Antibody loop changes against a DUF2513 domain-containing protein

The target, a DUF2513 domain-containing protein from Ligilactobacillus salivarius: MTPENYFNLCNLLIKTINDFYIRDRDTLLLKIKNNDLIVTLSKEISPLMLEQQIDNILMDMINIGLINGSATSTKMRPIFTFRGLTSKGMEYISSINSNTIKNKMKKAIHDEGLPLTIPSLLKVLGKTIC

The starting antibody Fv: VH: QVQLVQSGAEVRKPGASVTVSCKTSGYTFTKYDIVWVRQAPGQGLEWMGVIAPSDGKTYFAQKFKGRVTLTRDTSTSTVFMELSSLRSDDTAIYYCARPFFGEEIGPSGGKIGFWGQGTLVTVSS VL: DIVMTQSPLSLPVTPGEAASISCRSSQSLSEGSLFTYLDWYLQKPGQSPQLLIYLASQRFTGVPHRFSGSGSGTEFTLKISRVEAEDVGVYYCMQSYSDTTFGQGTKVEIK

Folding the sequences together gives this model.
């Protein structure tokens, strides 16, 4: 997965949770399954890998404090509960709603070759805002 | 062109071990998993396991854990399947195969787009 | 383990007729997922298996459009709109939702 596609996927997930008041993983996946980004990614990487990446992103967003929620491991698929975004999550969405900031982030992510993680995205966002 | 070419037929006695090789060409060896599937005479297909050639990680169906070993040699783009403690019901054609998506490993080894020619292993007393 | 059950096990057909093969899973192949993890394979006489359909309904490259897959959850169908002589062989469904298991096969032969 390219760094730009990872960034776009993270934005799709957090915006969808916020804008549609999504409360669980299965509802989130149903909402996004036909999104152009998801369709494009499904032709480029394995479906299992894409689902694992989504689960990792959601877990990171909860752990780093963008999303108010919890995750429970199971033998099959993890269970997520979402209770909206934190103040930090709302600040993230406000920042990437600016096309100027979003485009600067895409360029910085492309140029720096950062690891595909939420902490790395937040570092780049902090630099871009300043 | 993607090709998977397997070693020739083998005959073994019960209790022995057998190794089948799968030499790949026409693609970047380390970017795609190799899946192993077998088919007993007159029977259906049975998924055995998978290896990621980049780091050598493996997954096996529960039935084969402890008896199957998958290894690879990146310098020759070859995967090896060893089945130990052979029984007469291990008589089958053994296939190596590659998914058409890259870098997939785990208990879900679907979308198997490229298949070797098969290797008959006969276990008889 | 997810059990895959095919029906019928033997399917004699006349060339030019439609054919339909069913596959049922003991568990949902799509619950909690973006995709439906069901493949269809054809093994022609004396050949290695070949992929026909993946993700329940997607044709693999080079597969004729007379082959179509449908279904979700636990019930799946492979249809051949006009059977040709080259379509004989054994058809397998395979799930990759949790581990990987094949159906027992459906032998299609010319009547």
């Amino acid at each position: 997965m390219t760094p730009e596609n990872y960034f776009n996927l993270c934005n799709l997930l957090i915006k969808t949770i916020n804008d549609f008041y999504i409360r669980d993983r299965d509802t989130l996946l149903l909402k996004i399954k036909n999104n152009d980004l998801i369709v494009t990614l499904s032709k480029e990487i394995s479906p299992l890998m894409l689902e694992q990446q989504i689960d990792n992103i959601l877990m990171d967003m909860i752990n780093i404090g963008l999303i108010n929620g919890s995750a429970t491991s199971t033998k099959m698929r993890p269970i997520f509960t979402f209770r909206g975004l934190t103040s930090k999550g709302m600040e993230y969405i406000s920042s990437i709603n600016s096309n100027t900031i979003k485009n600067k982030m895409k360029k910085a992510i492309h140029d720096e070759g950062l690891p595909l993680t939420i902490p790395s995205l937040l570092k780049v966002l902090g630099k871009t805002i300043c | 062109q993607v090709q998977l070419v397997q070693s020739g037929a083998e005959v073994r006695k019960p209790g022995a071990s057998v190794t089948v090789s799968c030499k790949t060409s026409g693609y970047t060896f380390t970017k795609y998993d190799i899946v192993w599937v077998r088919q007993a005479p007159g029977q259906g297909l049975e998924w055995m396991g998978v290896i990621a050639p980049s780091d050598g990680k493996t997954y096996f169906a529960q039935k084969f854990k402890g008896r199957v070993t998958l290894t690879r040699d990146t310098s020759t783009s070859t995967v090896f399947m060893e089945l130990s403690s052979l029984r007469s019901d291990d008589t089958a054609i053994y296939y190596c195969a590659r998914p058409f998506f890259g870098e997939e490993i785990g208990p879900s080894g679907g979308k198997i787009g490229f298949w070797g020619q098969g290797t008959l292993v006969t276990v008889s007393s | 383990d997810i059990v895959m059950t095919q029906s019928p096990l033997s399917l004699p057909v006349t060339p030019g007729e439609a054919a339909s093969i069913s596959c049922r899973s003991s568990q949902s192949l799509s619950e909690g997922s973006l995709f439906t993890y069901l493949d269809w394979y054809l093994q022609k006489p004396g050949q290695s298996p070949q992929l026909l359909i993946y993700l329940a309904s997607q044709r693999f490259t080079g597969v004729p459009h007379r082959f179509s897959g449908s279904g979700s959850g636990t019930e799946f169908t492979l249809k051949i709109s006009r059977v040709e002589a080259e379509d004989v062989g054994v058809y397998y469904c395979m799930q990759s939702y949790s581990d990987t298991t094949f159906g027992q096969g459906t032998k299609v032969e010319i009547k």

All structures and binding outcomes described here are computed, and none is measured. Antibody residues carry the prefix HC (heavy chain) or LC (light chain), while residues without a prefix belong to the target. Numbering runs sequentially along each chain shown and follows no antibody scheme.

The site is mostly helical. In CDR-L1, LC Leu34 lies among Leu29, Ile32, Lys33, Leu50 and Glu51, and LC Phe35 meets Ser42, Pro47 and Leu50. Glu51 forms hydrogen bonds with LC Ser33, LC Tyr37 and the LC Leu34 backbone. From CDR-H3, HC Phe101 covers Lys43, the loop residues Ile45 and Ser46, and Pro47. CDR-L2 also touches Pro47, and CDR-L3 reaches a second loop at Met76 and Arg77. This design is the first running best.

Variant 1. LC F35I and LC Y97H together give a large predicted loss. In the starting design, LC Phe35 rests against Ser42, Pro47 and Leu50, and LC Tyr97 against Met76 and Arg77. Isoleucine stays hydrophobic but lacks a flat face, while histidine is a smaller, more polar ring. The variant cannot be placed reliably on the target, so its new contacts are unknown. Reduced packing at either position is a plausible cause.

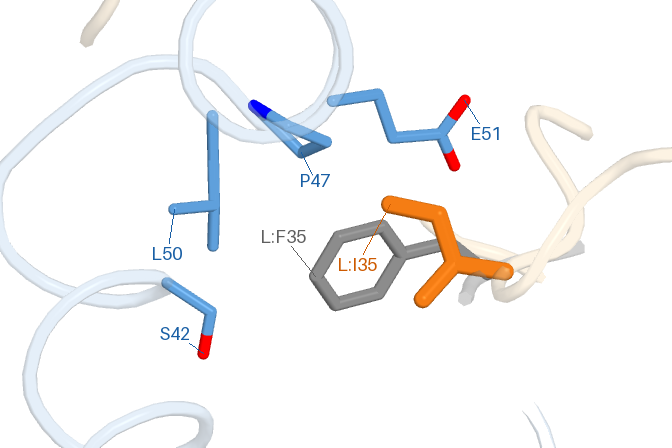
LC F35I overlaid on the earlier design's pose near Ser42, Pro47, Leu50 and Glu51, with the old side chain gray, the new one orange and target residues blue. Throughout, dashed lines are the polar contacts of just the one model drawn; some don't hold up in repeat predictions, and the text doesn't count them.

Variant 2. Combining HC F101T with LC L34D brings a large predicted loss. Threonine is much smaller than the ring that covers Ile45, Ser46 and Pro47. Aspartate puts a negative charge where LC Leu34 sits among Leu29, Ile32 and Leu50, close to the acidic Glu51. No dependable binding pose emerges. Burying a charge beside a like charge is usually costly, although the blame cannot be divided between the changes.

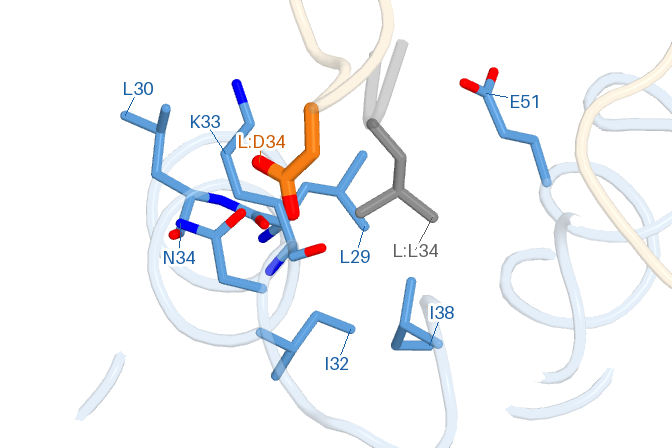
LC L34D superposed on the earlier pose, with Leu29, Ile32, Lys33, Ile38 and Glu51 nearby.

Variant 3. HC E103Q with LC S98L yields a predicted loss. HC Glu103 only grazes Met49, and glutamine removes its charge while keeping its size. LC Ser98 lies against Met76, where leucine demands more room and offers no hydroxyl. Crowding there is one possibility, but the variant's position is too uncertain to show it. The starting design remains the running best.

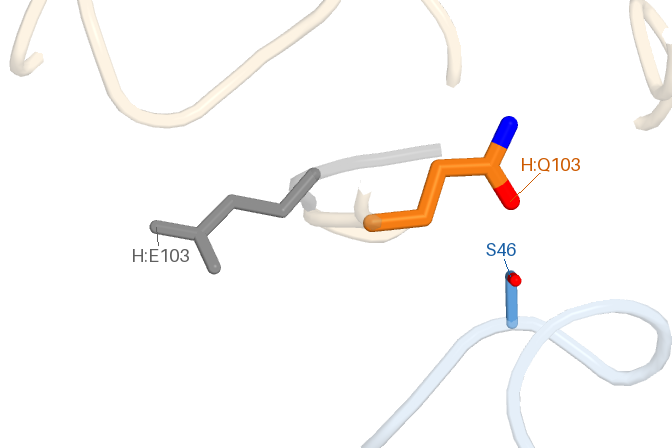
HC E103Q beside Ser46, laid onto the earlier design's pose.

Variant 4. HC G102S, HC G113A and LC G32N produce a predicted gain. LC Asn32 keeps the backbone hydrogen bond that glycine makes to Arg25 and adds packing on Asp26. HC Ser102 now brushes Met49, HC Ala113 stays clear of the target, and HC Lys111 loses its contact with Pro47. These small shifts do not clearly explain the result. Replacing glycines can limit a loop's flexibility, which may help CDR-H3 hold its shape. All three changes enter the running best.

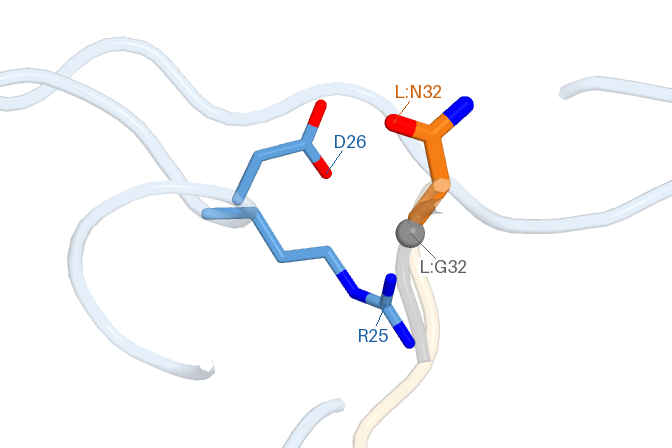
LC G32N next to Arg25 and Asp26.

Variant 5. The pair HC E104L and LC S33Y leads to a large predicted loss. In the running best, HC Glu104 hydrogen-bonds to Ser46 and LC Ser33 to Glu51. Leucine's side chain cannot form such a bond, and tyrosine holds its hydroxyl much farther from the backbone than serine does. The modelled complex is unreliable, but a bulky ring may fit poorly in the polar space beside Glu51.

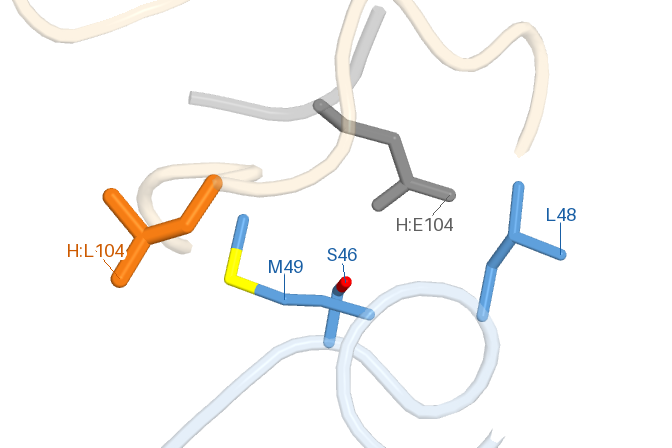
HC E104L placed on the earlier pose near Ser46, Leu48 and Met49.

Variant 6. Three CDR-L1 changes, LC N32H, LC L34T and LC Y37L, result in a large predicted loss. Histidine replaces the asparagine beside Arg25 and Asp26. Threonine shortens LC Leu34, whose hydrophobic neighbours now include Ile38. Leucine removes both the ring that LC Tyr37 sets against Pro47 and the hydroxyl it offers Glu51. With packing and hydrogen bonding disturbed at once, and no trustworthy pose to inspect, no single change can be held responsible.

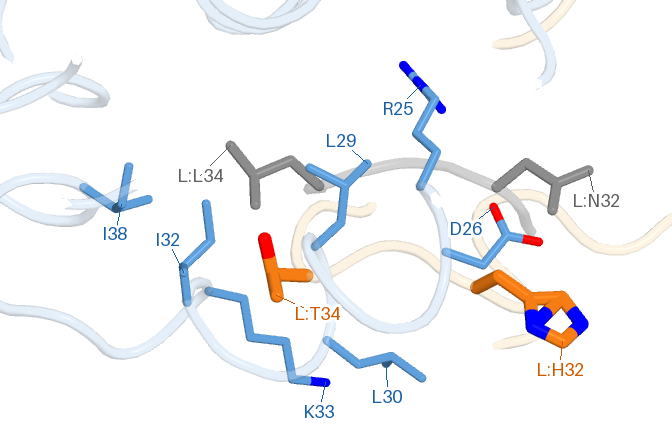
LC L34T and LC N32H overlaid on the earlier pose, with Arg25, Asp26, Leu29, Ile32 and Ile38.

Variant 7. For HC F101M with LC Y97S, the result is a large predicted loss. HC Phe101 spans the stretch from Lys43 to Pro47, while LC Tyr97 packs on Met76 and Arg77 and has a backbone hydrogen bond with the latter. Methionine is hydrophobic but flexible, and serine gives up most of tyrosine's surface. The variant finds no convincing placement, which suggests that at least one of these rings matters.

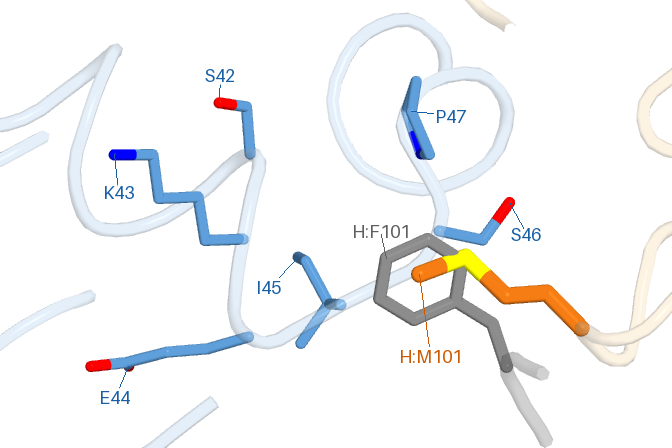
HC F101M against the target stretch from Ser42 to Pro47.

Variant 8. HC F101V plus LC S33W gives a large predicted loss. Valine probably cannot cover the surface that HC Phe101 does. Tryptophan puts the largest side chain where a small hydroxyl bonds to Glu51. Again the binding pose is unresolved. Too little bulk at one position and too much at the other could each contribute, and the running best is still variant 4.

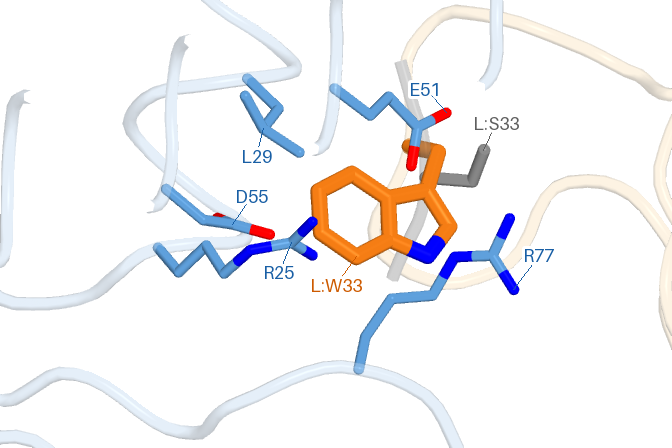
LC S33W superposed on the earlier pose among Arg25, Leu29, Glu51, Asp55 and Arg77.

Variant 9. HC E103Q and LC N32G, which restores the original glycine, bring a predicted gain. HC Gln103 lightly touches Ser46, whereas the glutamate grazed Met49. LC Gly32 keeps the backbone bond to Arg25 but gives up the packing on Asp26, and LC Tyr97 loses its backbone bond to Arg77. The contacts thus offer no explanation for the gain. They do suggest that LC Asn32 is dispensable, and the success of a variant carrying HC E103Q shifts suspicion in variant 3 toward LC S98L. Both changes are carried forward.

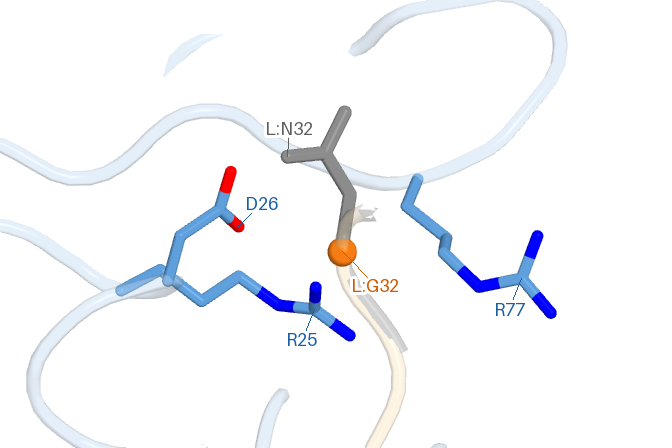
LC N32G with Arg25, Asp26 and Arg77.

Variant 10. With HC S54E, HC F101K and HC E104P, there is a predicted loss. HC Lys101 touches only Ser46, giving up phenylalanine's contacts with Lys43, Ile45 and Pro47. HC Pro104 packs on Leu48 and Met49, where the glutamate by now has no lasting contact. Neither serine nor glutamate at HC position 54, in CDR-H2, engages the target. Elsewhere, LC Glu31 comes close to the like-charged Asp26. The lost aromatic packing is the likeliest cause, perhaps aided by that repulsion.

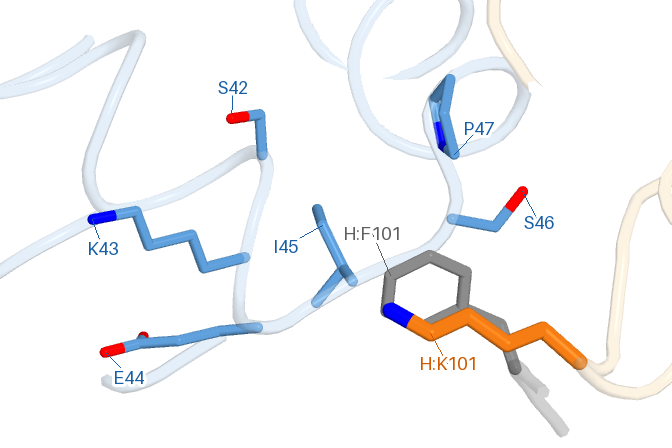
HC F101K beside Lys43, Ile45, Ser46 and Pro47.

Variant 11. LC S33I together with LC L34I causes a large predicted loss. The first change removes the hydroxyl that bonds to Glu51. The second keeps leucine's size but moves its branch next to the backbone, which may spoil the fit among Leu29, Ile32, Ile38, Leu50 and Ile54. The model gives no firm pose, so either could be at fault. Making this part of CDR-L1 more hydrophobic is evidently not enough.

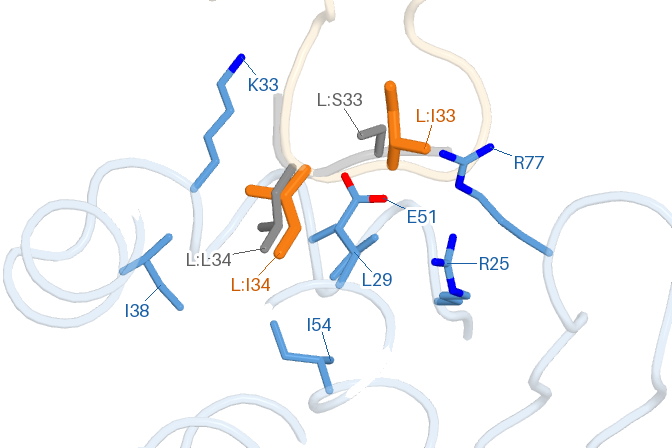
LC L34I and LC S33I near Leu29, Lys33, Ile38, Glu51 and Ile54.

Variant 12. HC E104P paired with LC Q58R delivers a predicted gain. Neither original residue holds a steady contact in the running best. HC Pro104 now packs on Met49, and LC Arg58 reaches from CDR-L2 to hydrogen-bond with Ser42. Proline offers a small nonpolar surface and may stiffen CDR-H3, while arginine is longer than glutamine and rich in hydrogen-bond donors. Their separate contributions are unknown, but proline looks an unlikely culprit for variant 10. This becomes the running best.

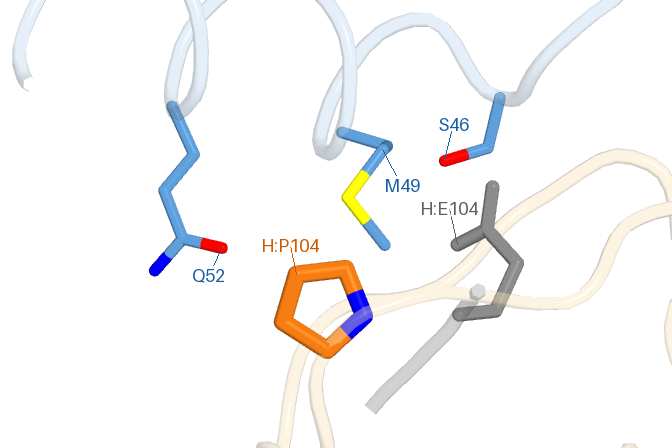
HC E104P near Ser46, Met49 and Gln52, with the old binder laid onto the new pose.

Variant 13. HC S108N and LC L55F register a large predicted loss. HC Ser108 only skims Leu48, and LC Leu55 sits against Pro47. Both replacements are larger, and the variant has no well-defined pose. Pro47 is already surrounded by HC Phe101, LC Phe35 and LC Tyr37, so another ring may overcrowd it, though asparagine could also disturb CDR-H3.

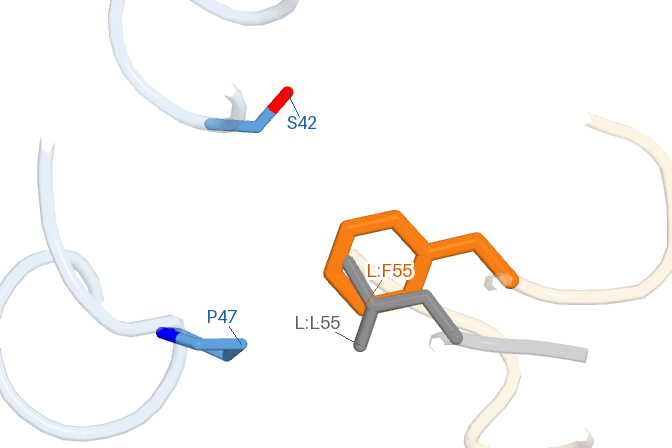
LC L55F next to Ser42 and Pro47.

Variant 14. Changing HC F101Y and LC S98L gives a large predicted loss. HC Tyr101 still packs on Ile45, Ser46 and Pro47 and gains a hydrogen bond to the Ser42 backbone, but it no longer touches Lys43 or Glu44. LC Leu98 contacts Met76, as serine does. These modest differences do not account for the size of the loss. LC S98L also appears in variant 3, so it may be the burden. In any case, a new hydrogen bond does not guarantee a better design.

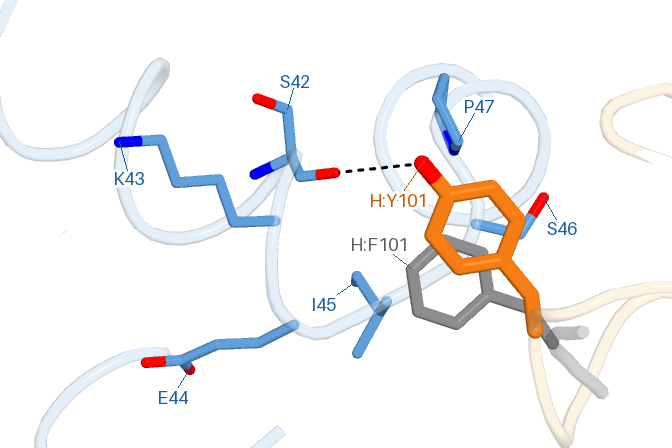
HC F101Y alongside Ser42, Lys43, Glu44, Ile45, Ser46 and Pro47.

Variant 15. HC S108I, LC F35E and LC Y97L add up to a large predicted loss. Glutamate brings a charge to the largely nonpolar patch that LC Phe35 covers at Pro47 and Leu50. Leucine removes the ring against Met76 and Arg77, and isoleucine enlarges a residue at the margin of Leu48. No credible pose is found. As in variant 1, losing one or both LC rings is a reasonable explanation.

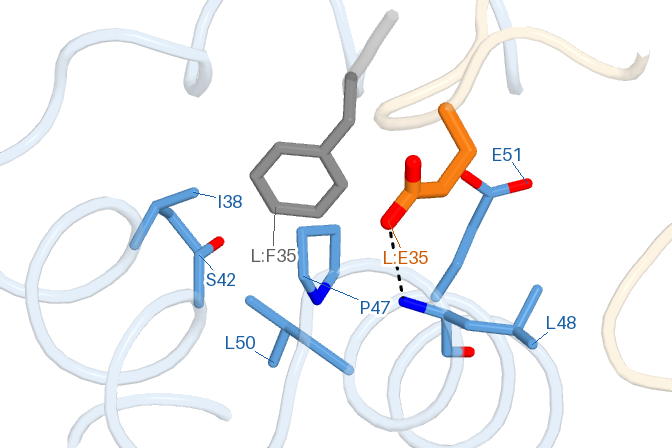
LC F35E among Ile38, Ser42, Pro47, Leu50 and Glu51.

The best design overall is variant 12, a large predicted gain over the start with a confidently modelled interface. It carries HC G102S, HC E103Q, HC E104P, HC G113A and LC Q58R.

Its sequence: VH: QVQLVQSGAEVRKPGASVTVSCKTSGYTFTKYDIVWVRQAPGQGLEWMGVIAPSDGKTYFAQKFKGRVTLTRDTSTSTVFMELSSLRSDDTAIYYCARPFFSQPIGPSGGKIAFWGQGTLVTVSS VL: DIVMTQSPLSLPVTPGEAASISCRSSQSLSEGSLFTYLDWYLQKPGQSPQLLIYLASRRFTGVPHRFSGSGSGTEFTLKISRVEAEDVGVYYCMQSYSDTTFGQGTKVEIK

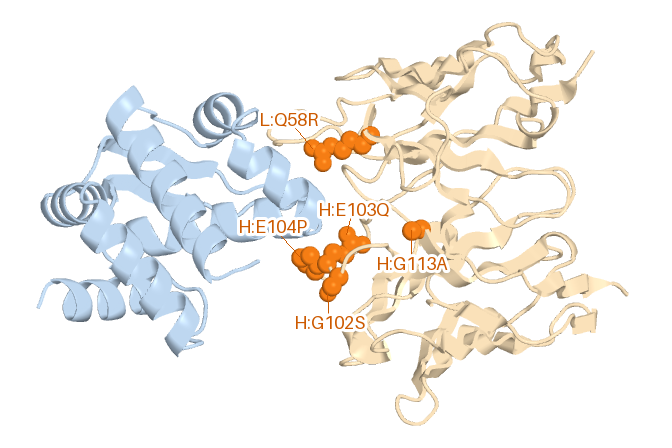
The whole final complex, with the target pale blue, the binder pale orange and side chains that differ from the start as orange spheres.

Because every variant combines changes, the preferences at single positions are inferences. The predictions favor keeping the central packing: leucine at LC 34 among Leu29, Ile32, Ile38 and Leu50, and phenylalanines at LC 35 and HC 101 around Pro47, with leucine at LC 55 beside them. They also favor tyrosine at LC 97 against Met76 and Arg77. Glu51 takes hydrogen bonds from LC Tyr37 and the LC Leu34 backbone. LC 33 appears to need a small polar side chain, and its serine bonds to Arg77 in the final model, in place of Glu51.

The predicted gains come from the edges of the site. They accompany a CDR-H3 with fewer glycines and acidic residues, a proline at HC 104 against Met49, and an arginine at LC 58 that reaches Ser42. The predictions argue against charges in the hydrophobic patches, replacement of the contacting aromatic rings, and extra bulk at LC 33, LC 55 or LC 98.